# Mutational analysis of a nanobody against a snail Spaetzle domain-containing protein

The binder covers a surface of strands and adjoining loops on a Spaetzle domain-containing protein from Lymnaea stagnalis. This surface combines a hydrophobic patch, exposed backbone and several basic side chains.

Target sequence: MECCPSETHYIHPRAGISRGGWLLEIYRDERTMQKFYQTACKDDVRDQPCHYIKHEYQPASRCVQRFSYVYAFVRFFNVSENFRLDYIRVKSSCSCELDLTLQDEIELH

Starting binder, a 123-residue nanobody: QVQLVETGGGLVQAGGSLRLSCAASGSTSNIDAMGWFRQAPGKEREFVATIGGYDGGTYYADSVKGRFTISRDNGKNMVYLQMHSLKPEDTAIYYCAALGDDEDDEGDSSLYWGQGTQVTVSS

Modelled complex:
């Protein structure tokens, strides 16, 4: 039983997002596909109230998609550049977050 | 699957302005980023601008910085490229792109492209 159910699987992305927010092309050919483990909130869970917490806190809670960065062989889409190692963003977990400001607003009503 | 449709291209005099629009439809939840690329005749496709789907951060190629502005309409899956101070060198087919997080059997991320809209800047 999980407060924020998630799924973990390999992905083989063609593009990724750098630490600076740039869209990067991920190297791929017929023999080589870069793959990564990714843990994503289930679609019906992301941004919804968390399960299995006290009822009074549920309206102030939500399941948040978390990210991490991993090295990949990438380049800018400006194709005159050689590929190089750089960080790309991957989905790493789904966790419950409480917004105490929102909780205060709910309780006042 | 995500479908992207660009509009707003056309002919404009140097120094003029245009606003490009890109509408995303289909399975549009979890789009990580959207952006614009362009391709002039005889050249490779080049990056123009991106806007992040989660943080709203904007990023620009040096050649357009200060002249172009990318923005997103929350709730409509629309991305815009406002272009000012256009130069003949900006003449190209402009493509919208989206990095989607599609659920498939293998969990592949997908990169989607529109069909492009022509921008022509005359002297």
């Amino acid at each position: 039983m999980e407060c924020c159910p998630s799924e973990t699987h390999y992905i083989h992305p063609r593009a990724g997002i750098s630490r600076g927010g740039w869209l990067l092309e991920i190297y791929r050919d017929e023999r080589t596909m870069q793959k990564f483990y990714q843990t994503a909130c289930k679609d019906d869970v992301r941004d919804q109230p968390c399960h299995y917490i006290k009822h009074e806190y549920q309206p102030a809670s939500r399941c948040v998609q978390r990210f991490s960065y991993v090295y990949a062989f990438v380049r800018f889409f400006n194709v005159s550049e050689n590929f190089r190692l750089d960080y790309i963003r991957v989905k790493s977990s789904c966790s419950c977050e409480l917004d105490l400001t929102l909780q205060d607003e709910i309780e006042l009503h | 699957q995500v479908q992207l449709v660009e509009t707003g291209g056309g002919l404009v005099q140097a120094g003029g302005s245009l606003r490009l629009s890109c509408a995303a439809s289909g399975s549009t939840s979890n789009i990580d980023a959207m952006g614009w690329f362009r391709q002039a005749p005889g050249k490779e496709r080049e990056f123009v601008a991106t806007i992040g789907g989660y943080d709203g951060g904007t990023y620009y190629a040096d050649s357009v910085k200060g002249r172009f502005t990318i923005s997103r309409d929350n709730g409509k899956n629309m991305v815009y490229l406002q272009m000012h101070s256009l130069k003949p060198e900006d003449t190209a087919i402009y493509y919208c792109a989206a990095l989607g997080d599609d659920e498939d059997d293998e969990g592949d991320s997908s990169l989607y492209w529109g069909q492009g809209t022509q921008v022509t800047v005359s002297s």

All structures and effects on binding are computational predictions, not measurements. Residues are numbered sequentially along each chain, without an antibody scheme, and every mutation is in the binder.

Initially, the binder's framework residues Phe37 and Phe47 cover target Trp22, Leu23 and Phe77. Its three binding loops, CDR1 to CDR3, also make contact, with CDR3 Leu99 and Leu111 extending the hydrophobic interface.

## CDR3 and the target segment from His9 to Ala15

Trial 1 introduces N30A+L111E, giving what is predicted to be a worse binder. Before mutation, CDR1 Asn30 only grazes the target, whereas CDR3 Leu111 rests on target Ala15 and Phe77. The variant cannot be placed reliably, plausibly because glutamate brings a charge onto this nonpolar patch. The starting design remains the current lead.

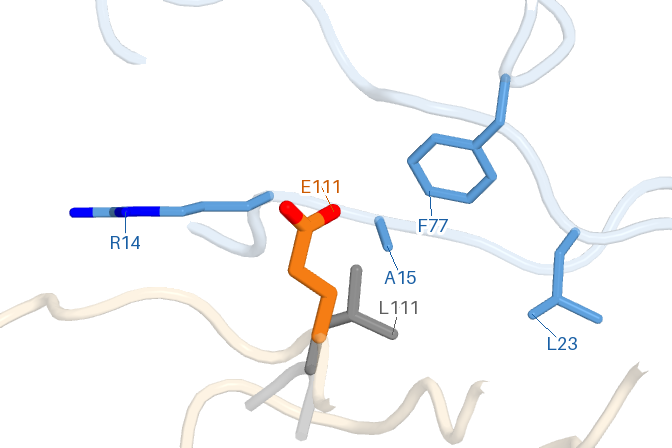
L111E near target Ala15, Leu23 and Phe77, with the old side chain gray, the new one orange and target residues blue. Each close-up shows one of several predicted models, with close polar atoms joined by dashes; only those that persist from model to model count as bonds in the text.

Trial 2 tests D108T, and all told the variant is predicted to bind about as well as the current lead. CDR3 Asp108 hydrogen-bonds to target His12, which threonine only brushes. A new hydrogen bond from binder Tyr54 to target Lys91 may offset the loss. The mutation is not kept.

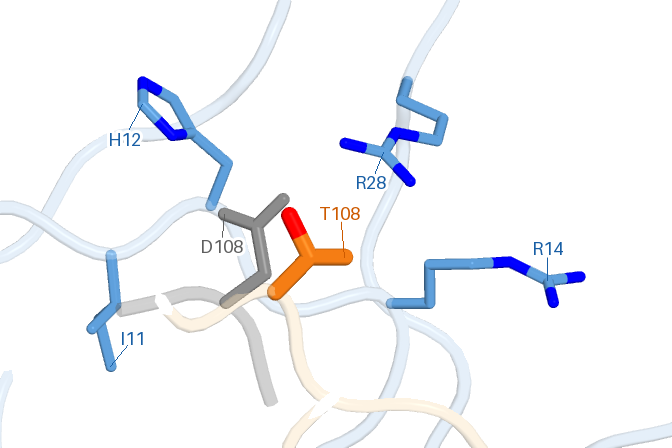
D108T beside target His12, Arg14 and Arg28.

In trial 3, the G107H variant wins on predicted affinity and becomes the current lead. Glycine offers no side chain at this CDR3 position, while histidine lies against target His9. The loop also appears to shift: binder Asp102 gains a salt bridge to target Arg14 as binder Asp101 loses one to target Lys91.

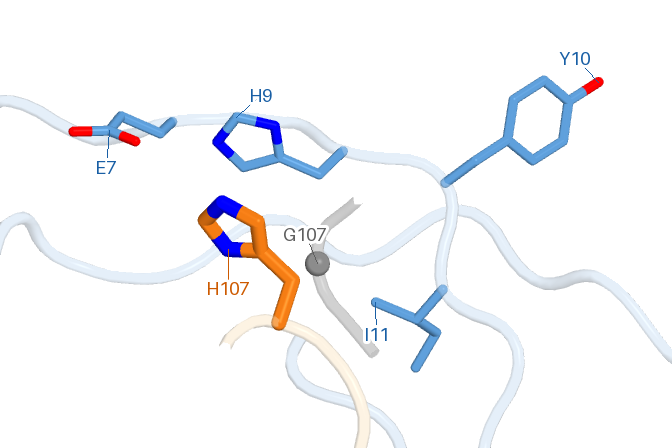
G107H beside target His9, Tyr10 and Ile11.

In trial 4, the predicted effect of E103R+S109Y on binding is negative, and both CDR3 mutations are dropped. Position 103 makes no lasting contact with either side chain. Tyr109 adds packing on target Ile11 and Pro13 and hydrogen bonds to target Gln38 and Lys91, while binder Asp108 replaces Asp102 as the partner of target Arg14. These contacts do not readily explain the decline.

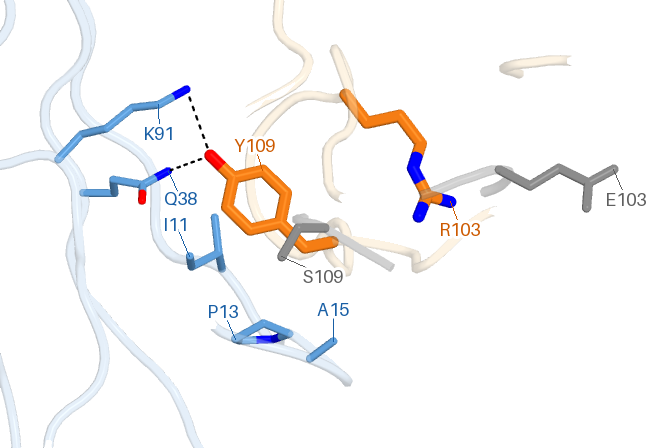
E103R+S109Y with target Ile11, Pro13, Gln38 and Lys91.

## CDR2 and CDR3 around target Arg14, Ile17 and Leu23

When introduced in trial 5, G52L+D108T improves predicted binding and is carried forward. CDR2 Leu52 reaches target Ile17, adding a hydrophobic contact that glycine lacks, and Thr108 lies against target His12 and Arg14. The earlier neutral result for D108T suggests that leucine matters more, although the background has since changed.

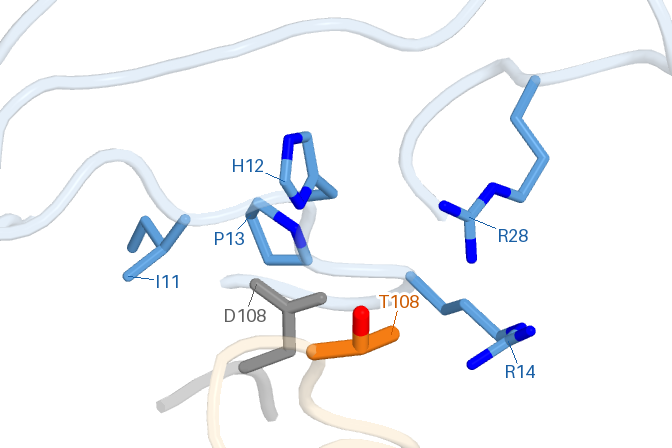
D108T with target His12, Pro13 and Arg14.

Trial 6 makes T50I+L52I in CDR2, which greatly destabilizes the modelled complex and is rejected. Ile50 still touches target Leu23 but lacks the hydroxyl that lets Thr50 bond to the backbone of target Gly21. Ile52 retains contact with target Ile17, while binder Ala33 loses it, suggesting disturbed packing nearby.

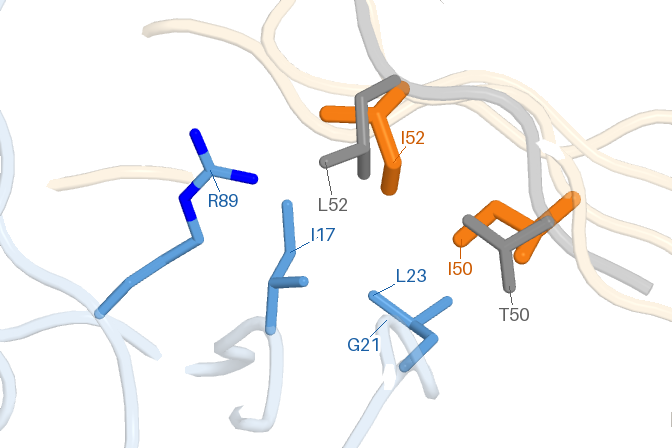
T50I+L52I with target Ile17, Gly21 and Leu23.

Trial 7, L52I+S110R, is predicted to be a neutral change and is not retained. Isoleucine again meets target Ile17, and CDR3 Arg110 leans on target Arg14, where like charges may cancel any benefit from packing. The tolerance of Ile52 here points to T50I as the likelier problem in trial 6.

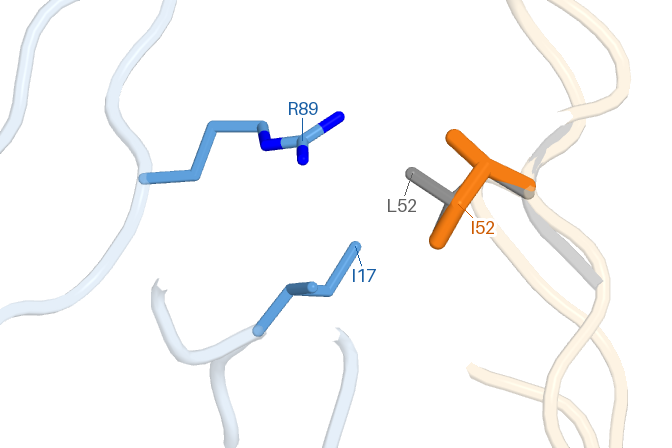
L52I beside target Ile17 and Arg89.

Trial 8 combines S109L+S110N+L111M, and the variant is predicted to bind more strongly, becoming the current lead. Leu109 adds contact with target Pro13 and preserves the backbone hydrogen bond to target Arg14, which Asn110, like serine, only skims. Flexible Met111 reaches target Ala15 as well as Leu23 and Phe77. Broader nonpolar coverage is a plausible explanation.

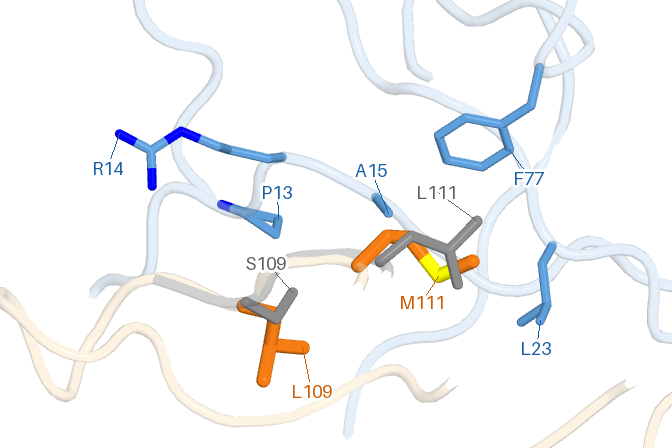
S109L+L111M with target Pro13, Ala15, Leu23 and Phe77.

In trial 9, the L99W+H107M+N110I variant loses heavily on predicted affinity and is discarded. In the current lead, Leu99 fits against target Ala15, Gly16 and Ile17, and His107 against target His9 and Ile11. Tryptophan may be too large for its site, but without a dependable binding geometry the three CDR3 mutations are hard to disentangle.

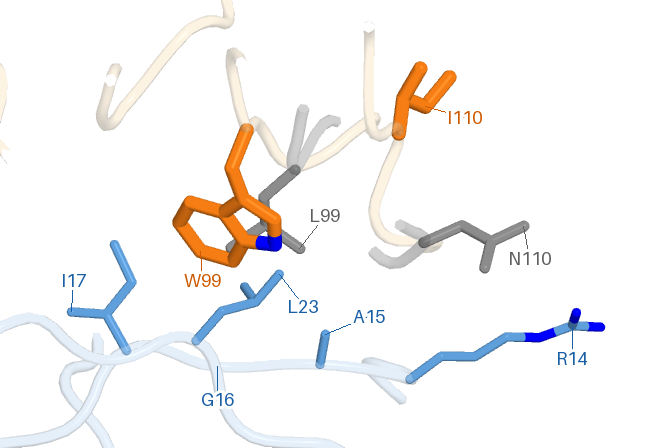
L99W+N110I with target Arg14, Ala15, Gly16 and Ile17.

In trial 10, the computed effect of A33L+T50I is strongly negative, and the current lead stands. No credible bound arrangement emerges. CDR1 Ala33 already touches target Ile17, so leucine may crowd it, and Ile50, now present in two large declines, may fit poorly beside target Gly21 and Leu23.

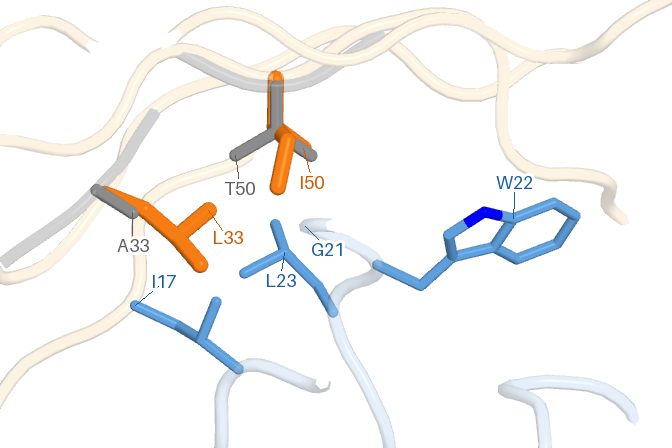
A33L+T50I laid onto the earlier design's pose, with target Ile17, Gly21 and Leu23.

## The charged edge at target Asp43, Arg89 and Lys91

Introduced alone in trial 11, E103R has no appreciable effect on predicted binding and is not kept. Neither side chain engages the target steadily, so the charge reversal presumably has little to act on.

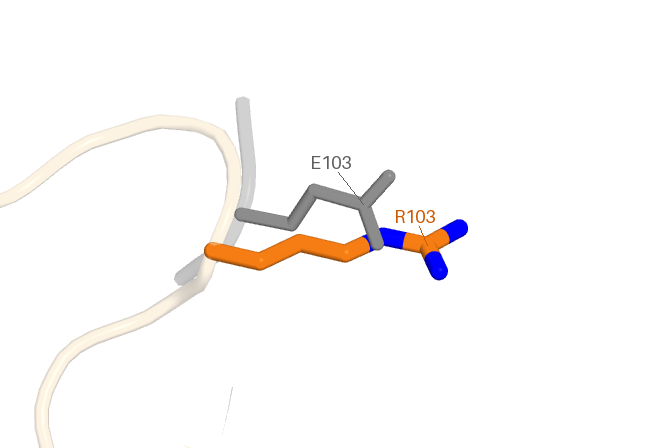
E103R, with no target residue close enough to draw.

Trial 12 applies Y54S+D101E+E103R+D104G, which stabilizes the modelled complex and yields the new current lead. In CDR2, Ser54 gives up much of tyrosine's packing but still touches target Phe67 and hydrogen-bonds to target Arg89. In CDR3, the longer Glu101 forms a salt bridge with target Lys91, and Arg103 now pairs with target Asp43 despite nearby target Arg46. Gly104 makes no stable contact, though its flexibility may help these pairs form. No single mutation can be credited.

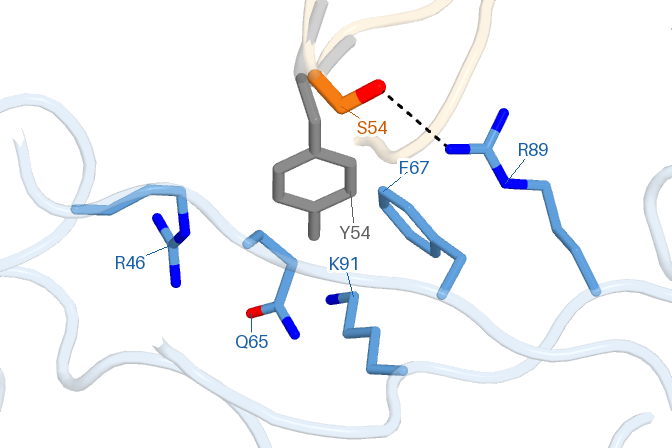
Y54S with target Arg46, Phe67, Arg89 and Lys91.

Trial 13, N30D+L99T, is predicted to give a far worse binder and is rejected. CDR1 Asp30 places a negative charge beside target Asp43. The shorter Thr99 still reaches target Ile17 but loses Ala15 and Gly16, and the bridge from binder Glu101 to target Lys91 disappears. Repulsion and reduced packing may both contribute.

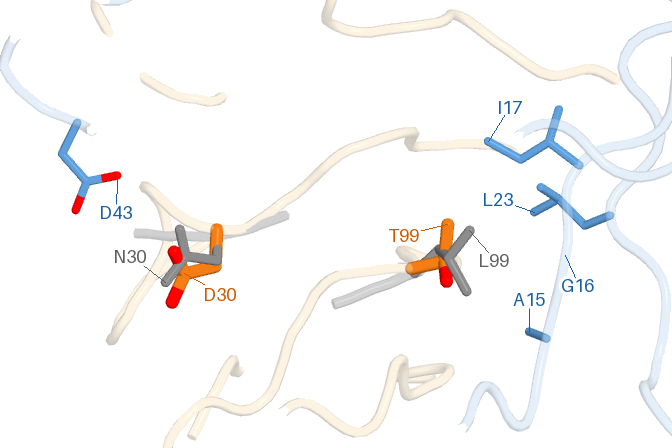
N30D+L99T with target Ala15, Gly16, Ile17 and Asp43.

## CDR2 against target Gly20 to Leu23

Trial 14 tests T50D, and overall the variant is expected to bind no differently, so Thr50 stays. Aspartate maintains contact with target Leu23 but loses the hydrogen bond to target Gly21. That bond therefore seems dispensable, and its loss alone is unlikely to explain the Ile50 results.

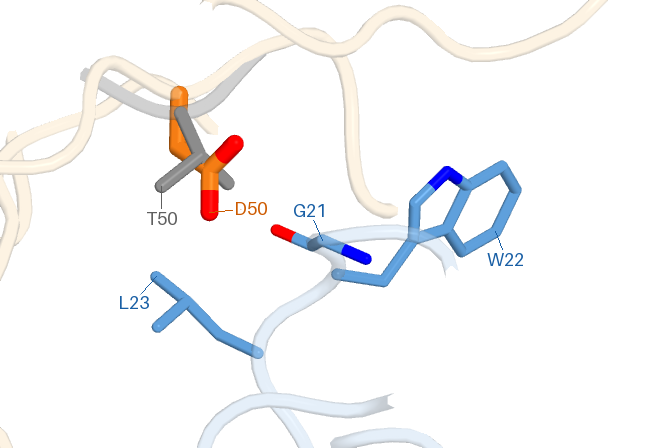
T50D beside target Gly21, Trp22 and Leu23.

In trial 15, the T50Y+Y59R variant loses to the current lead on predicted affinity. Tyr50 hydrogen-bonds to the target backbone at Gly21 and Trp22, and Arg59 bonds to target Gly20, where Tyr59 only packs. However, framework Glu44 and Arg45 lose contacts with target Ser80 and Asn78, respectively, suggesting that the added bulk displaces the binder.

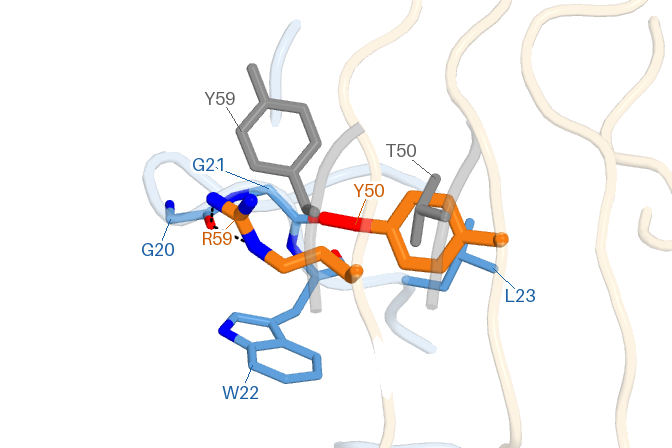
T50Y+Y59R with target Gly20, Gly21, Trp22 and Leu23.

## Contacts around target Pro13, Arg14 and Lys91

In trial 16, the predicted effect of D32N+S54D+L109D is negative, and the set is dropped. CDR1 Asn32 reduces a salt bridge with target Lys91 to a hydrogen bond, while Asp54 makes the opposite exchange at target Arg89. Asp109 loses leucine's packing on target Pro13 and its backbone bonds to target Arg14 and Ala15, which may be the greater cost.

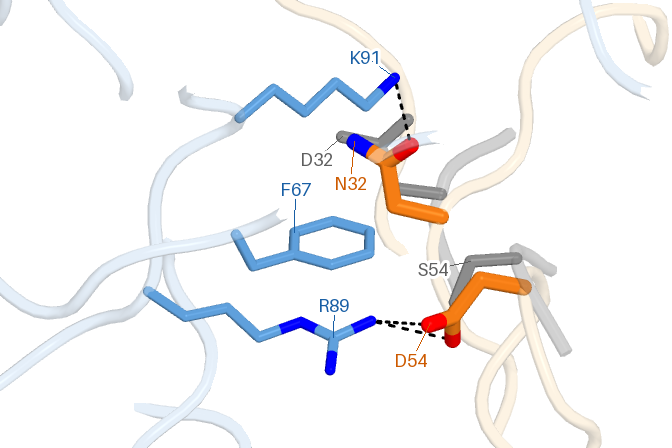
D32N+S54D with target Phe67, Arg89 and Lys91.

When introduced in trial 17, G100V+L109Y improves predicted binding and is adopted. Tyr109 preserves the backbone bonds, spreads its ring over target Ile11, Pro13 and Gln38, and hydrogen-bonds to target Gln38 and Lys91. Val100 has no persistent target contact but may stiffen CDR3. Tyr109 makes similar contacts in the unfavorable trial 4, so any benefit appears to depend on its neighbors.

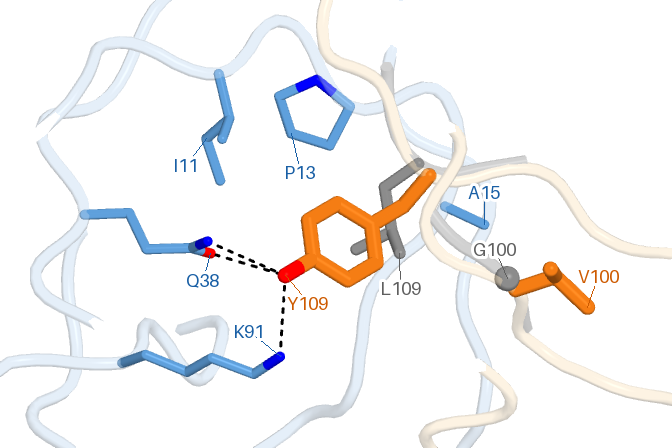
G100V+L109Y with target Ile11, Pro13, Gln38 and Lys91.

Trial 18 makes T108S+N110K, which leaves the predicted stability of the complex about the same and is not retained. Serine reproduces threonine's hydrogen bond to the backbone of target His12. Lys110 trades a hydrogen bond to target Arg14 for packing beside that like charge, with no evident net benefit.

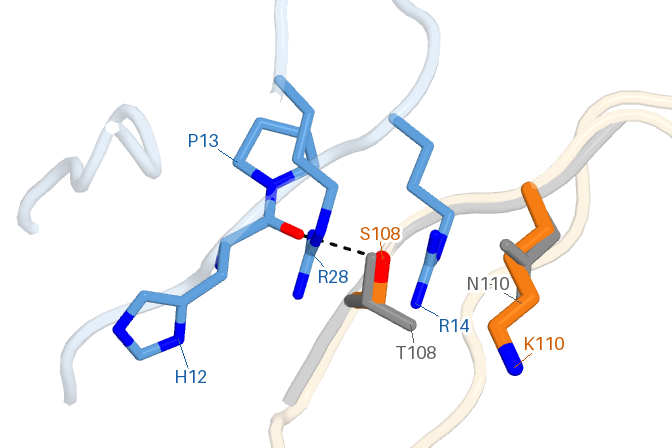
T108S+N110K with target His12, Pro13 and Arg14.

Trial 19, E106D+T108P, is predicted to weaken binding and is rejected. CDR3 Glu106 forms salt bridges with target Arg14 and Arg28. The shorter aspartate keeps only the latter and loses target Met33, although it gains hydrogen bonds to target His12. Proline cannot donate the hydrogen bond that Thr108 makes, so either mutation could be responsible.

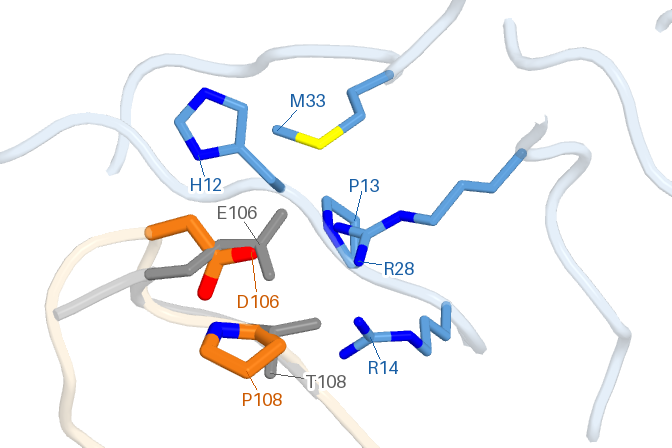
E106D+T108P with target His12, Arg14, Arg28 and Met33.

## The interface as a whole

The best design comes from trial 17 and is predicted to bind far better than the start. Relative to the starting sequence, it carries G52L+Y54S+G100V+D101E+E103R+D104G+G107H+D108T+S109Y+S110N+L111M.

Final sequence: QVQLVETGGGLVQAGGSLRLSCAASGSTSNIDAMGWFRQAPGKEREFVATILGSDGGTYYADSVKGRFTISRDNGKNMVYLQMHSLKPEDTAIYYCAALVEDRGDEHTYNMYWGQGTQVTVSS

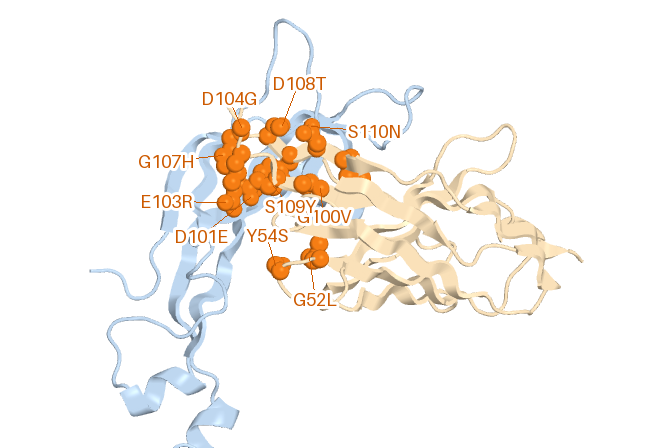
The final complex, with the target pale blue, the binder pale orange and side chains that differ from the start as orange spheres.

The predictions favor moderately sized hydrophobic side chains at binder positions 52, 99 and 111, covering target Ala15, Ile17, Leu23 and Phe77 alongside the framework aromatics. They also favor CDR3 pairing with the target backbone from His12 to Ala15, using histidine at 107, a small hydroxyl-bearing residue at 108 and leucine or, in a suitable loop, tyrosine at 109. Around this core, the preferred charges are complementary: binder Asp32 and Glu101 face target Lys91, binder Glu106 faces target Arg14 and Arg28, and binder Arg103 faces target Asp43.

The changes to avoid are less certain because they come from combined mutations. The predictions disfavor variants with bulky residues at binder positions 33 or 50, tryptophan or threonine at 99, acidic residues at 30, 109 or 111, or a shortened acid at 106 together with proline at 108.